# Designing a minibinder against UPF0311 protein CMQ38_05580

The target is the bacterial UPF0311 protein CMQ38_05580.

Target sequence: MQKSILSVFSLLALFNFPLAQAQEVPAPPGLVFAFEVLVEVADPTVVGELPNGTRRIVDILGGTFEGPGISGRVVPGGADWQIIREDGFTDIDARYTLETDDGDLIYVSNIGIRHAPPEVITRLNAGEVVDQSQIYFRAVPKFETAAPELEWLMRSIFVASGERYPNGVVIRFWRLL

Starting minibinder: SAEDERELATAAFRFYLAAREVARRMRRARDDDDDGDDDDGGVTEEDIRDLLKAYREFMRAYRRYRQ

All structures and binding effects here are computed rather than measured, so they may be mistaken.

## 1. Arg20Ala + Arg28His

Predicted binding is essentially unchanged, so the starting design remains the reference. In the binder's first helix, Ala20 gives up arginine's salt bridges to target Glu36 and Glu66 and only grazes Leu38 and Thr64. His28 still rests against target Asp101 but loses the hydrogen bond to its backbone. Either these bonds add little here or the replacements offset each other.

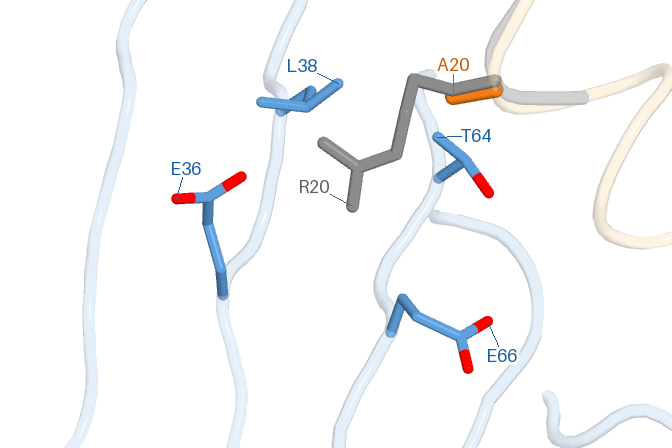
Arg20Ala beside Glu36, Leu38, Thr64 and Glu66, with the old side chain gray, the new one orange and target residues blue. In every panel, a dashed line is a polar contact in that particular model; only those that persist from model to model count as bonds in the text.

## 2. Glu5Ile + Arg24Gln

This pair weakens predicted binding, and the variant cannot be placed reliably. In the reference, Glu5 touches target Val129, while Arg24 lies along Ser71 and Gly72, hydrogen-bonds to the Gly72 backbone and forms a salt bridge with Asp101. Neutral glutamine cannot supply that bridge, a plausible cause, though Ile5 may contribute.

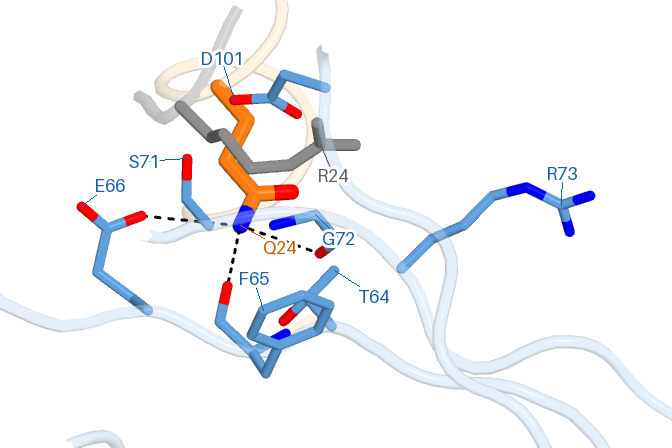
Arg24Gln near target Ser71, Gly72 and Asp101.

## 3. Tyr16Trp + Arg28His

Predicted binding is stronger, and this variant becomes the reference. Tyr16 touches target Leu38, whereas the larger tryptophan ring also reaches Val170. His28 stays against Asp101, again without the backbone hydrogen bond.

Elsewhere, binder Thr10's hydrogen bond to target Asn167 becomes a backbone one, Phe13 gains contact with Asn167, and Arg20 loses its bridge to Glu66. Better coverage of hydrophobic strand residues is a likely explanation, although Trp16 is not tested alone.

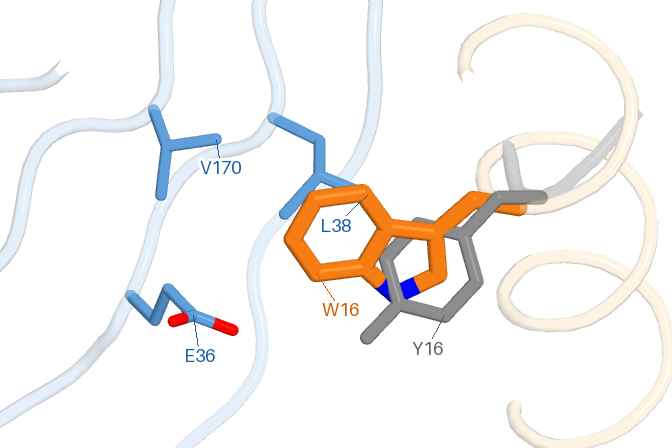
Tyr16Trp beside target Glu36, Leu38 and Val170.

## 4. Glu5Arg + Trp16Met

The result is weaker predicted binding. Met16 keeps target Leu38 but loses Val170, and Arg5 only brushes Val129. New contacts from binder Arg6 to target Gly127 and from Leu17 to Glu40 do not compensate. A slim, flexible methionine probably covers this patch less well than tryptophan.

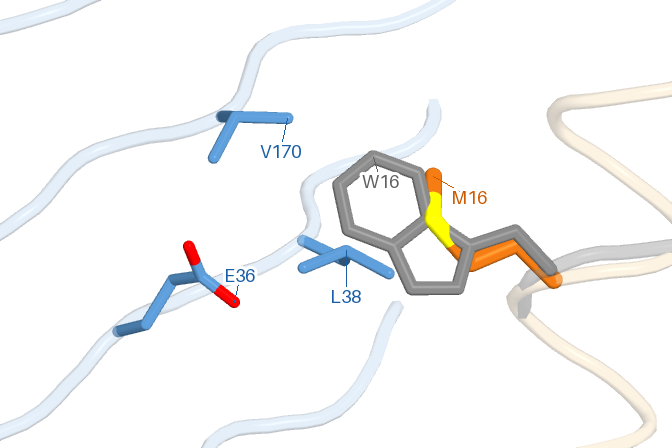
Trp16Met beside target Glu36, Leu38 and Val170.

## 5. Arg6Asp + His28Arg

Predicted binding is much weaker, with no dependable model of the complex. Arg6 lies against target Pro166 in the reference, and short, negative aspartate may suit that loop poorly. Arg28 merely restores the starting residue beside target Asp101, so suspicion falls mainly on Asp6.

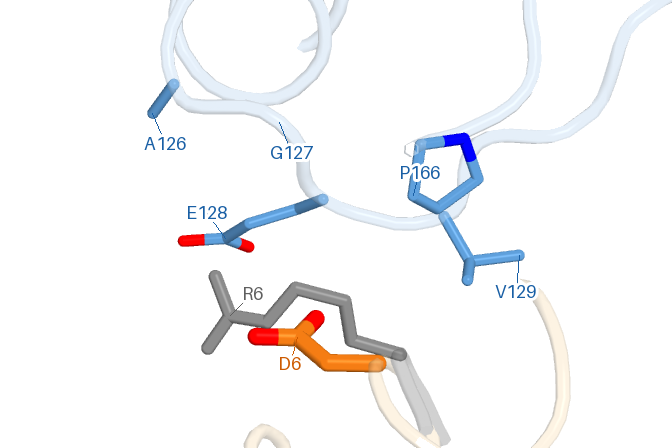
Arg6Asp laid onto the reference pose, near target Gly127, Glu128, Val129 and Pro166.

## 6. Glu5Lys + Arg20Gln

Here predicted binding becomes far weaker. Lys5 keeps the contact with target Val129, and Gln20 still meets Leu38 and Thr64 but has no salt bridge to Glu36. Binder Arg6 picks up target Gly127, while Thr10's backbone hydrogen bond and Phe13's contact with Asn167 disappear. Since variant 1 tolerates Ala20, the missing bridge alone is an unconvincing explanation, and reversing the charge at position 5 may matter.

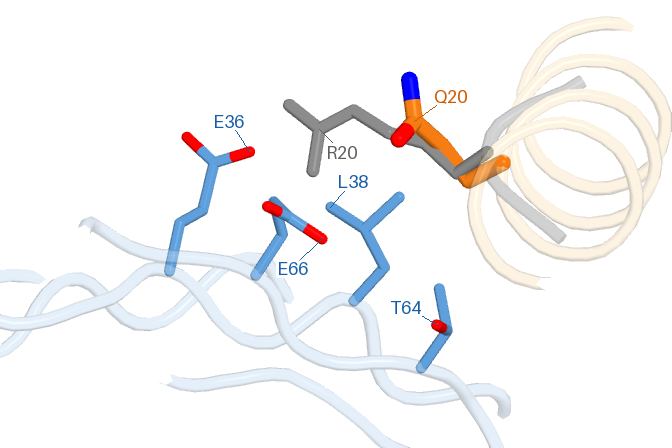
Arg20Gln among target Glu36, Leu38, Thr64 and Glu66.

## 7. Glu5Arg + Arg20Gly

Much weaker binding is predicted, and the binder's placement is uncertain. Gly20 removes the side chain that reaches target Glu36, Leu38 and Thr64, and glycine tends to destabilize helices. Arg5 again introduces positive charge at the position facing target Val129. Either could be responsible.

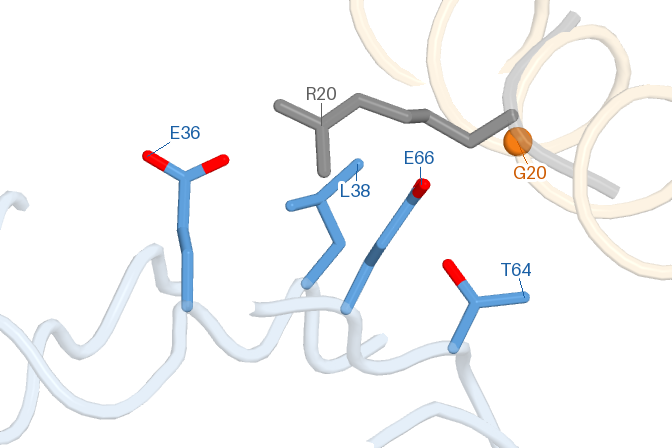
Arg20Gly near target Glu36, Leu38, Thr64 and Glu66.

## 8. Arg14Ala + Arg27Asn

These replacements leave predicted binding far weaker, without a trustworthy pose. In the reference, Arg14 pairs with target Glu40 and Arg27 with Glu66. Neither new residue has the charge or reach for a salt bridge, so the helix probably loses its fit to these acidic strands.

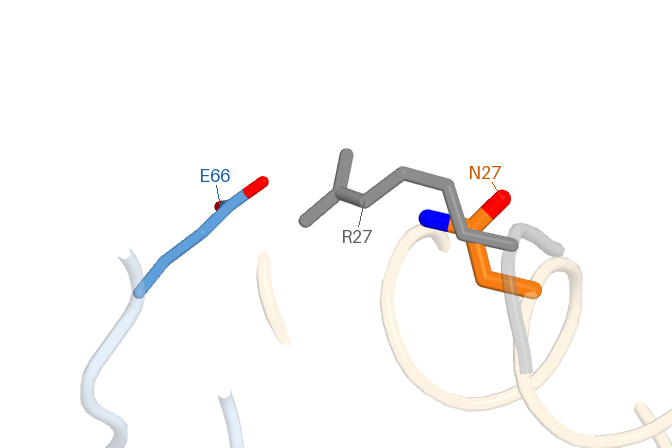
Arg27Asn beside target Glu66.

## 9. Ala9Gly + Leu17His

Predicted binding is far weaker, and no arrangement is well supported. Ala9 normally meets target Pro166, and Leu17 lies over Gly63 and Thr64. Glycine removes a small contact and may loosen the helix, while histidine's polar ring could fit poorly where an aliphatic side chain sits.

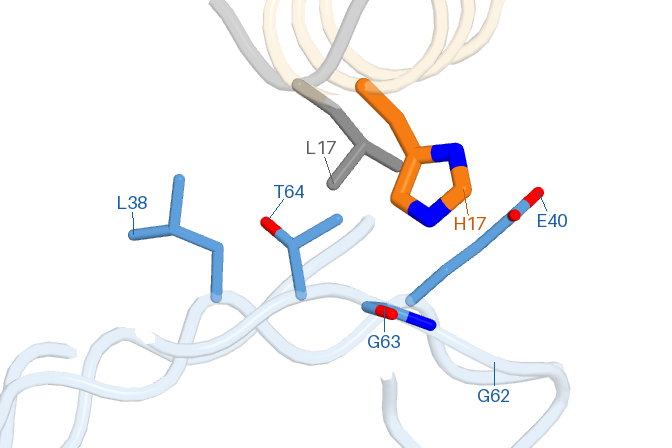
Leu17His near target Leu38, Glu40, Gly63 and Thr64.

## 10. Arg24Glu + Arg27Lys

The prediction is for much weaker binding, with the pose unresolved. Glu24 puts negative charge where arginine pairs with target Asp101, making repulsion likely. Lys27 retains the charge that suits target Glu66, but whether it preserves that bridge is unknown.

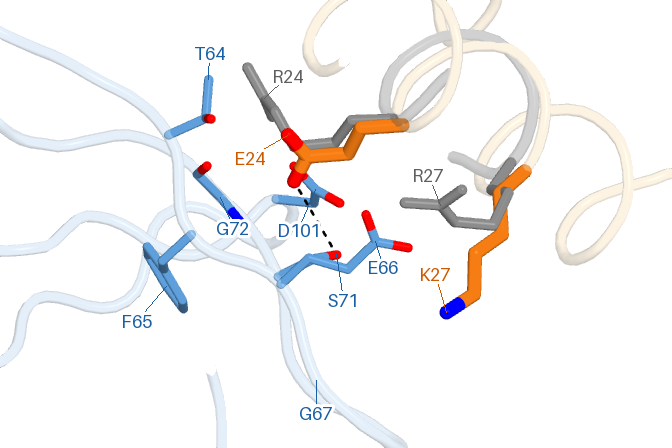
Arg24Glu + Arg27Lys near target Glu66, Ser71, Gly72 and Asp101.

## 11. Arg24Asp + His28Arg

Again predicted binding is far weaker, and the model is unreliable. Aspartate cannot donate Arg24's hydrogen bond to the target Gly72 backbone and would probably repel Asp101. Putting arginine one helical turn away, where His28 touches Asp101, does not rescue the variant.

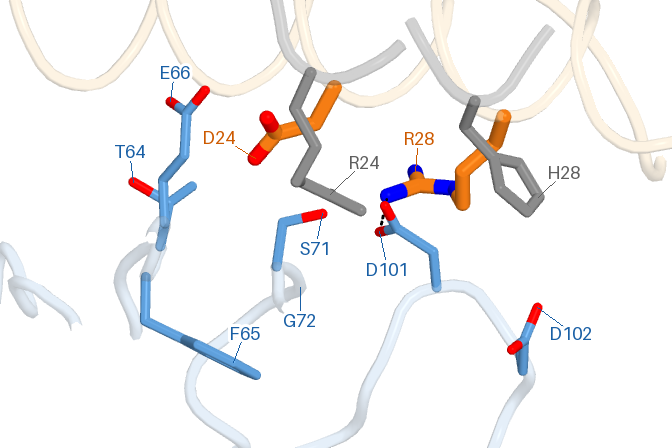
Arg24Asp + His28Arg near target Ser71, Gly72, Asp101 and Asp102.

## 12. Phe13Tyr + Trp16Asp

This combination makes predicted binding much weaker and leaves the docking in doubt. Phe13 nestles among target Leu38, Val39, Tyr165, Asn167, Gly168 and Val169, where an added hydroxyl may be hard to accommodate. Asp16 trades the ring covering Leu38 and Val170 for a small charged group. Both plausibly disturb the hydrophobic center of the interface.

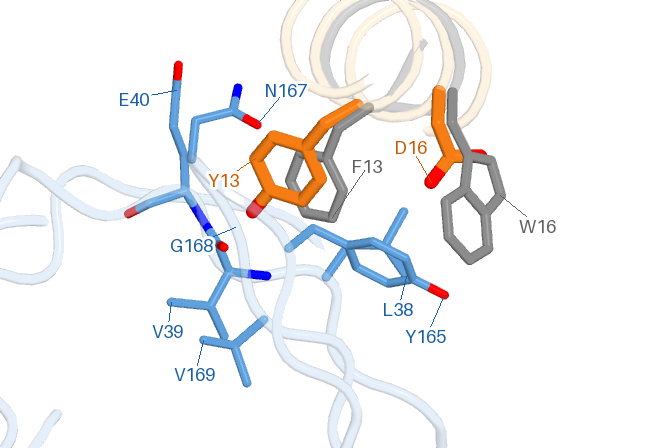
Phe13Tyr + Trp16Asp laid onto the reference pose, near target Leu38, Val39, Gly168 and Val169.

## 13. Thr10Phe + Arg24His

Far weaker predicted binding follows, with no credible placement. Phe10 brings a bulky ring to the position beside target Asn167. His24 is shorter than arginine and usually neutral, so it is unlikely to reproduce the bonds to target Gly72 and Asp101.

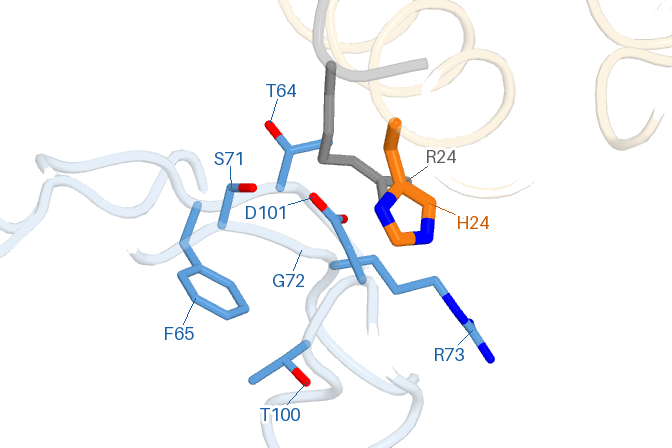
Arg24His near target Ser71, Gly72 and Asp101.

## 14. Arg14His + Arg27Glu

Predicted binding ends up much weaker. His14 touches target Glu40 and substitutes a hydrogen bond for the salt bridge, while Glu27 loses Glu66 and has no lasting target contact, as expected for like charges.

Binder Arg6 gains target Gly127, and Arg20 hydrogen-bonds to the Glu36 backbone. However, Thr10 loses its backbone bond to Asn167, and Phe13 leaves Tyr165 and Asn167, so the damage seems to spread along the helix.

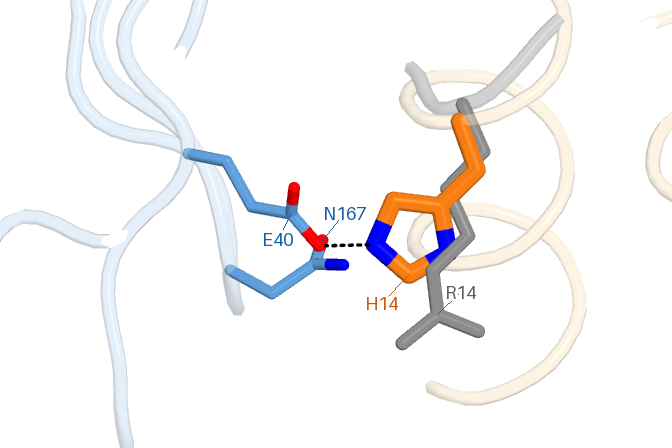
Arg14His beside target Glu40 and Asn167.

## 15. Glu21Arg + Arg24Tyr

Binding is predicted to be far weaker, and the pose cannot be trusted. Glu21 only skims target Thr64 in the reference, so the more obvious loss is Arg24's network with Gly72 and Asp101. Tyrosine offers bulk without positive charge, and the nearby Arg21 does not make up for it.

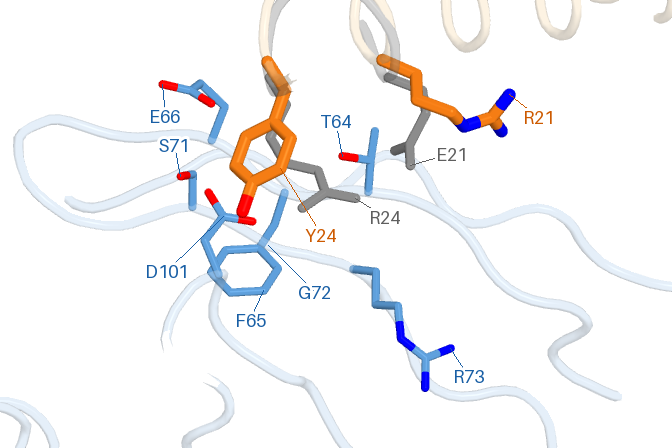
Glu21Arg + Arg24Tyr laid onto the reference pose, near target Thr64, Glu66, Gly72 and Asp101.

## 16. Thr10Lys + Asp32Leu

With this pair, predicted binding is stronger, and both replacements enter the reference. Lys10 preserves the contact and backbone hydrogen bond with target Asn167, and its longer side chain also reaches Pro166. Position 32, farther along the same helix, makes no persistent target contact before or after. The extra loop contact may help, but so might leucine's greater helix preference.

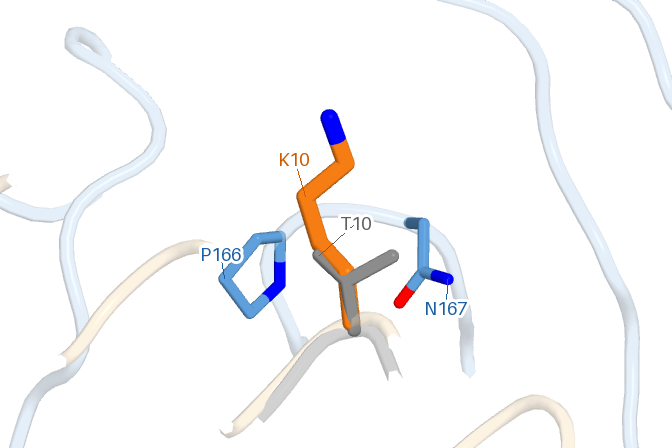
Thr10Lys beside target Pro166 and Asn167.

## 17. Leu17Val + Glu21Thr

Stronger binding is predicted, making this variant the reference. Leu17 lies over target Gly63 and Thr64, whereas Val17 meets Leu38 and Glu40. Thr21, like the glutamate, only grazes Thr64. Binder Phe13 gains Glu40 and loses Asn167, and Arg14's salt bridge to Glu40 disappears.

Compact valine may seat the helix better, and removing Glu21 may ease repulsion from an acidic surface. The Arg14 bridge appears dispensable in this setting.

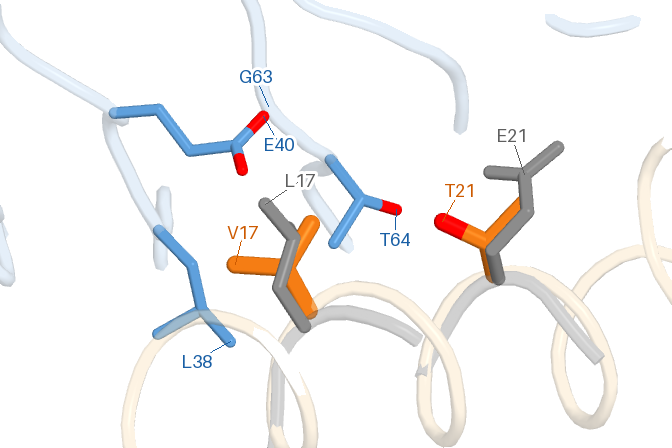
Leu17Val + Glu21Thr near target Leu38, Glu40, Gly63 and Thr64.

## 18. Ala19Ser + Val43Pro

Predicted binding stays about the same, and the reference is retained. Neither position 19 in the first helix nor position 43 in a binder loop makes sustained target contact, before or after, which fits the lack of effect.

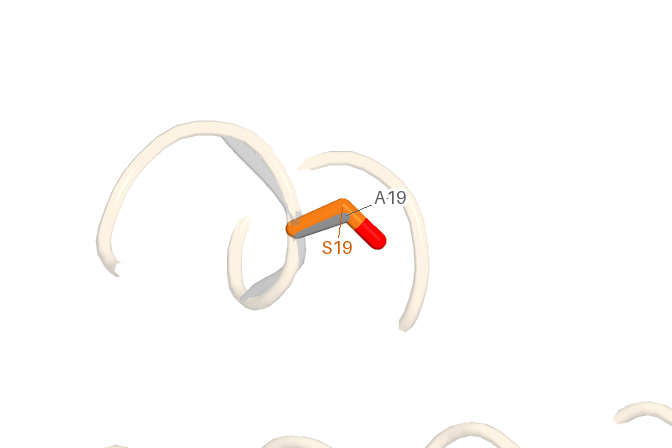
Ala19Ser, with no target residue close enough to draw.

## The resulting design and what the target favors

The best design is variant 17, carrying Thr10Lys + Tyr16Trp + Leu17Val + Glu21Thr + Arg28His + Asp32Leu. Its predicted binding is much stronger than the starting design's, and its interface is modelled with confidence.

Final sequence: SAEDERELAKAAFRFWVAARTVARRMRHARDLDDDGDDDDGGVTEEDIRDLLKAYREFMRAYRRYRQ

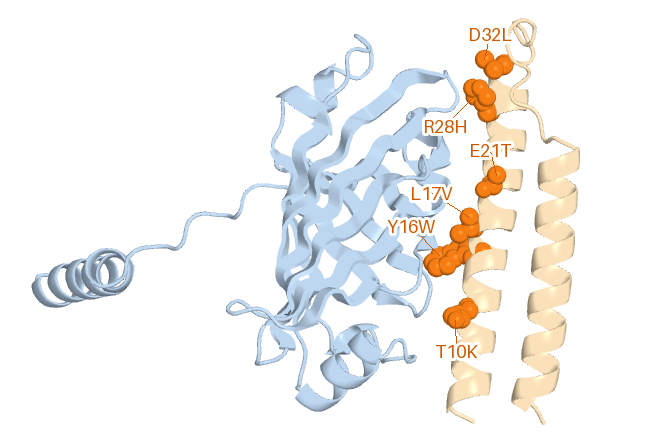
The final complex, with the target pale blue, the binder pale orange and side chains that differ from the start as orange spheres.

The predictions favor one helix with a hydrophobic center: binder Phe13 among target Leu38, Val39, Tyr165, Gly168 and Val169, a large aromatic Trp16 over Leu38 and Val170, and a compact Val17 against Leu38 and Glu40. At one end, binder Arg6, Ala9 and Lys10 meet target Pro166, with Lys10 also bonding to Asn167 and Glu5 touching Val129.

At the other end, they favor long, positive side chains: binder Arg24 for target Asp101 and the Gly72 backbone, and Arg27 for Glu66. Binder Arg20 pairs with target Glu36, though alanine is tolerated in one background, and histidine suffices at position 28.

Every variant replacing binder Glu5, Arg24 or Arg27 has weaker predicted binding. The predictions also argue against acidic residues at 6, 24 or 27, glycine within the contact helix, and added polarity at 13 or 16. Because replacements always come in pairs, these single-position preferences remain inferences.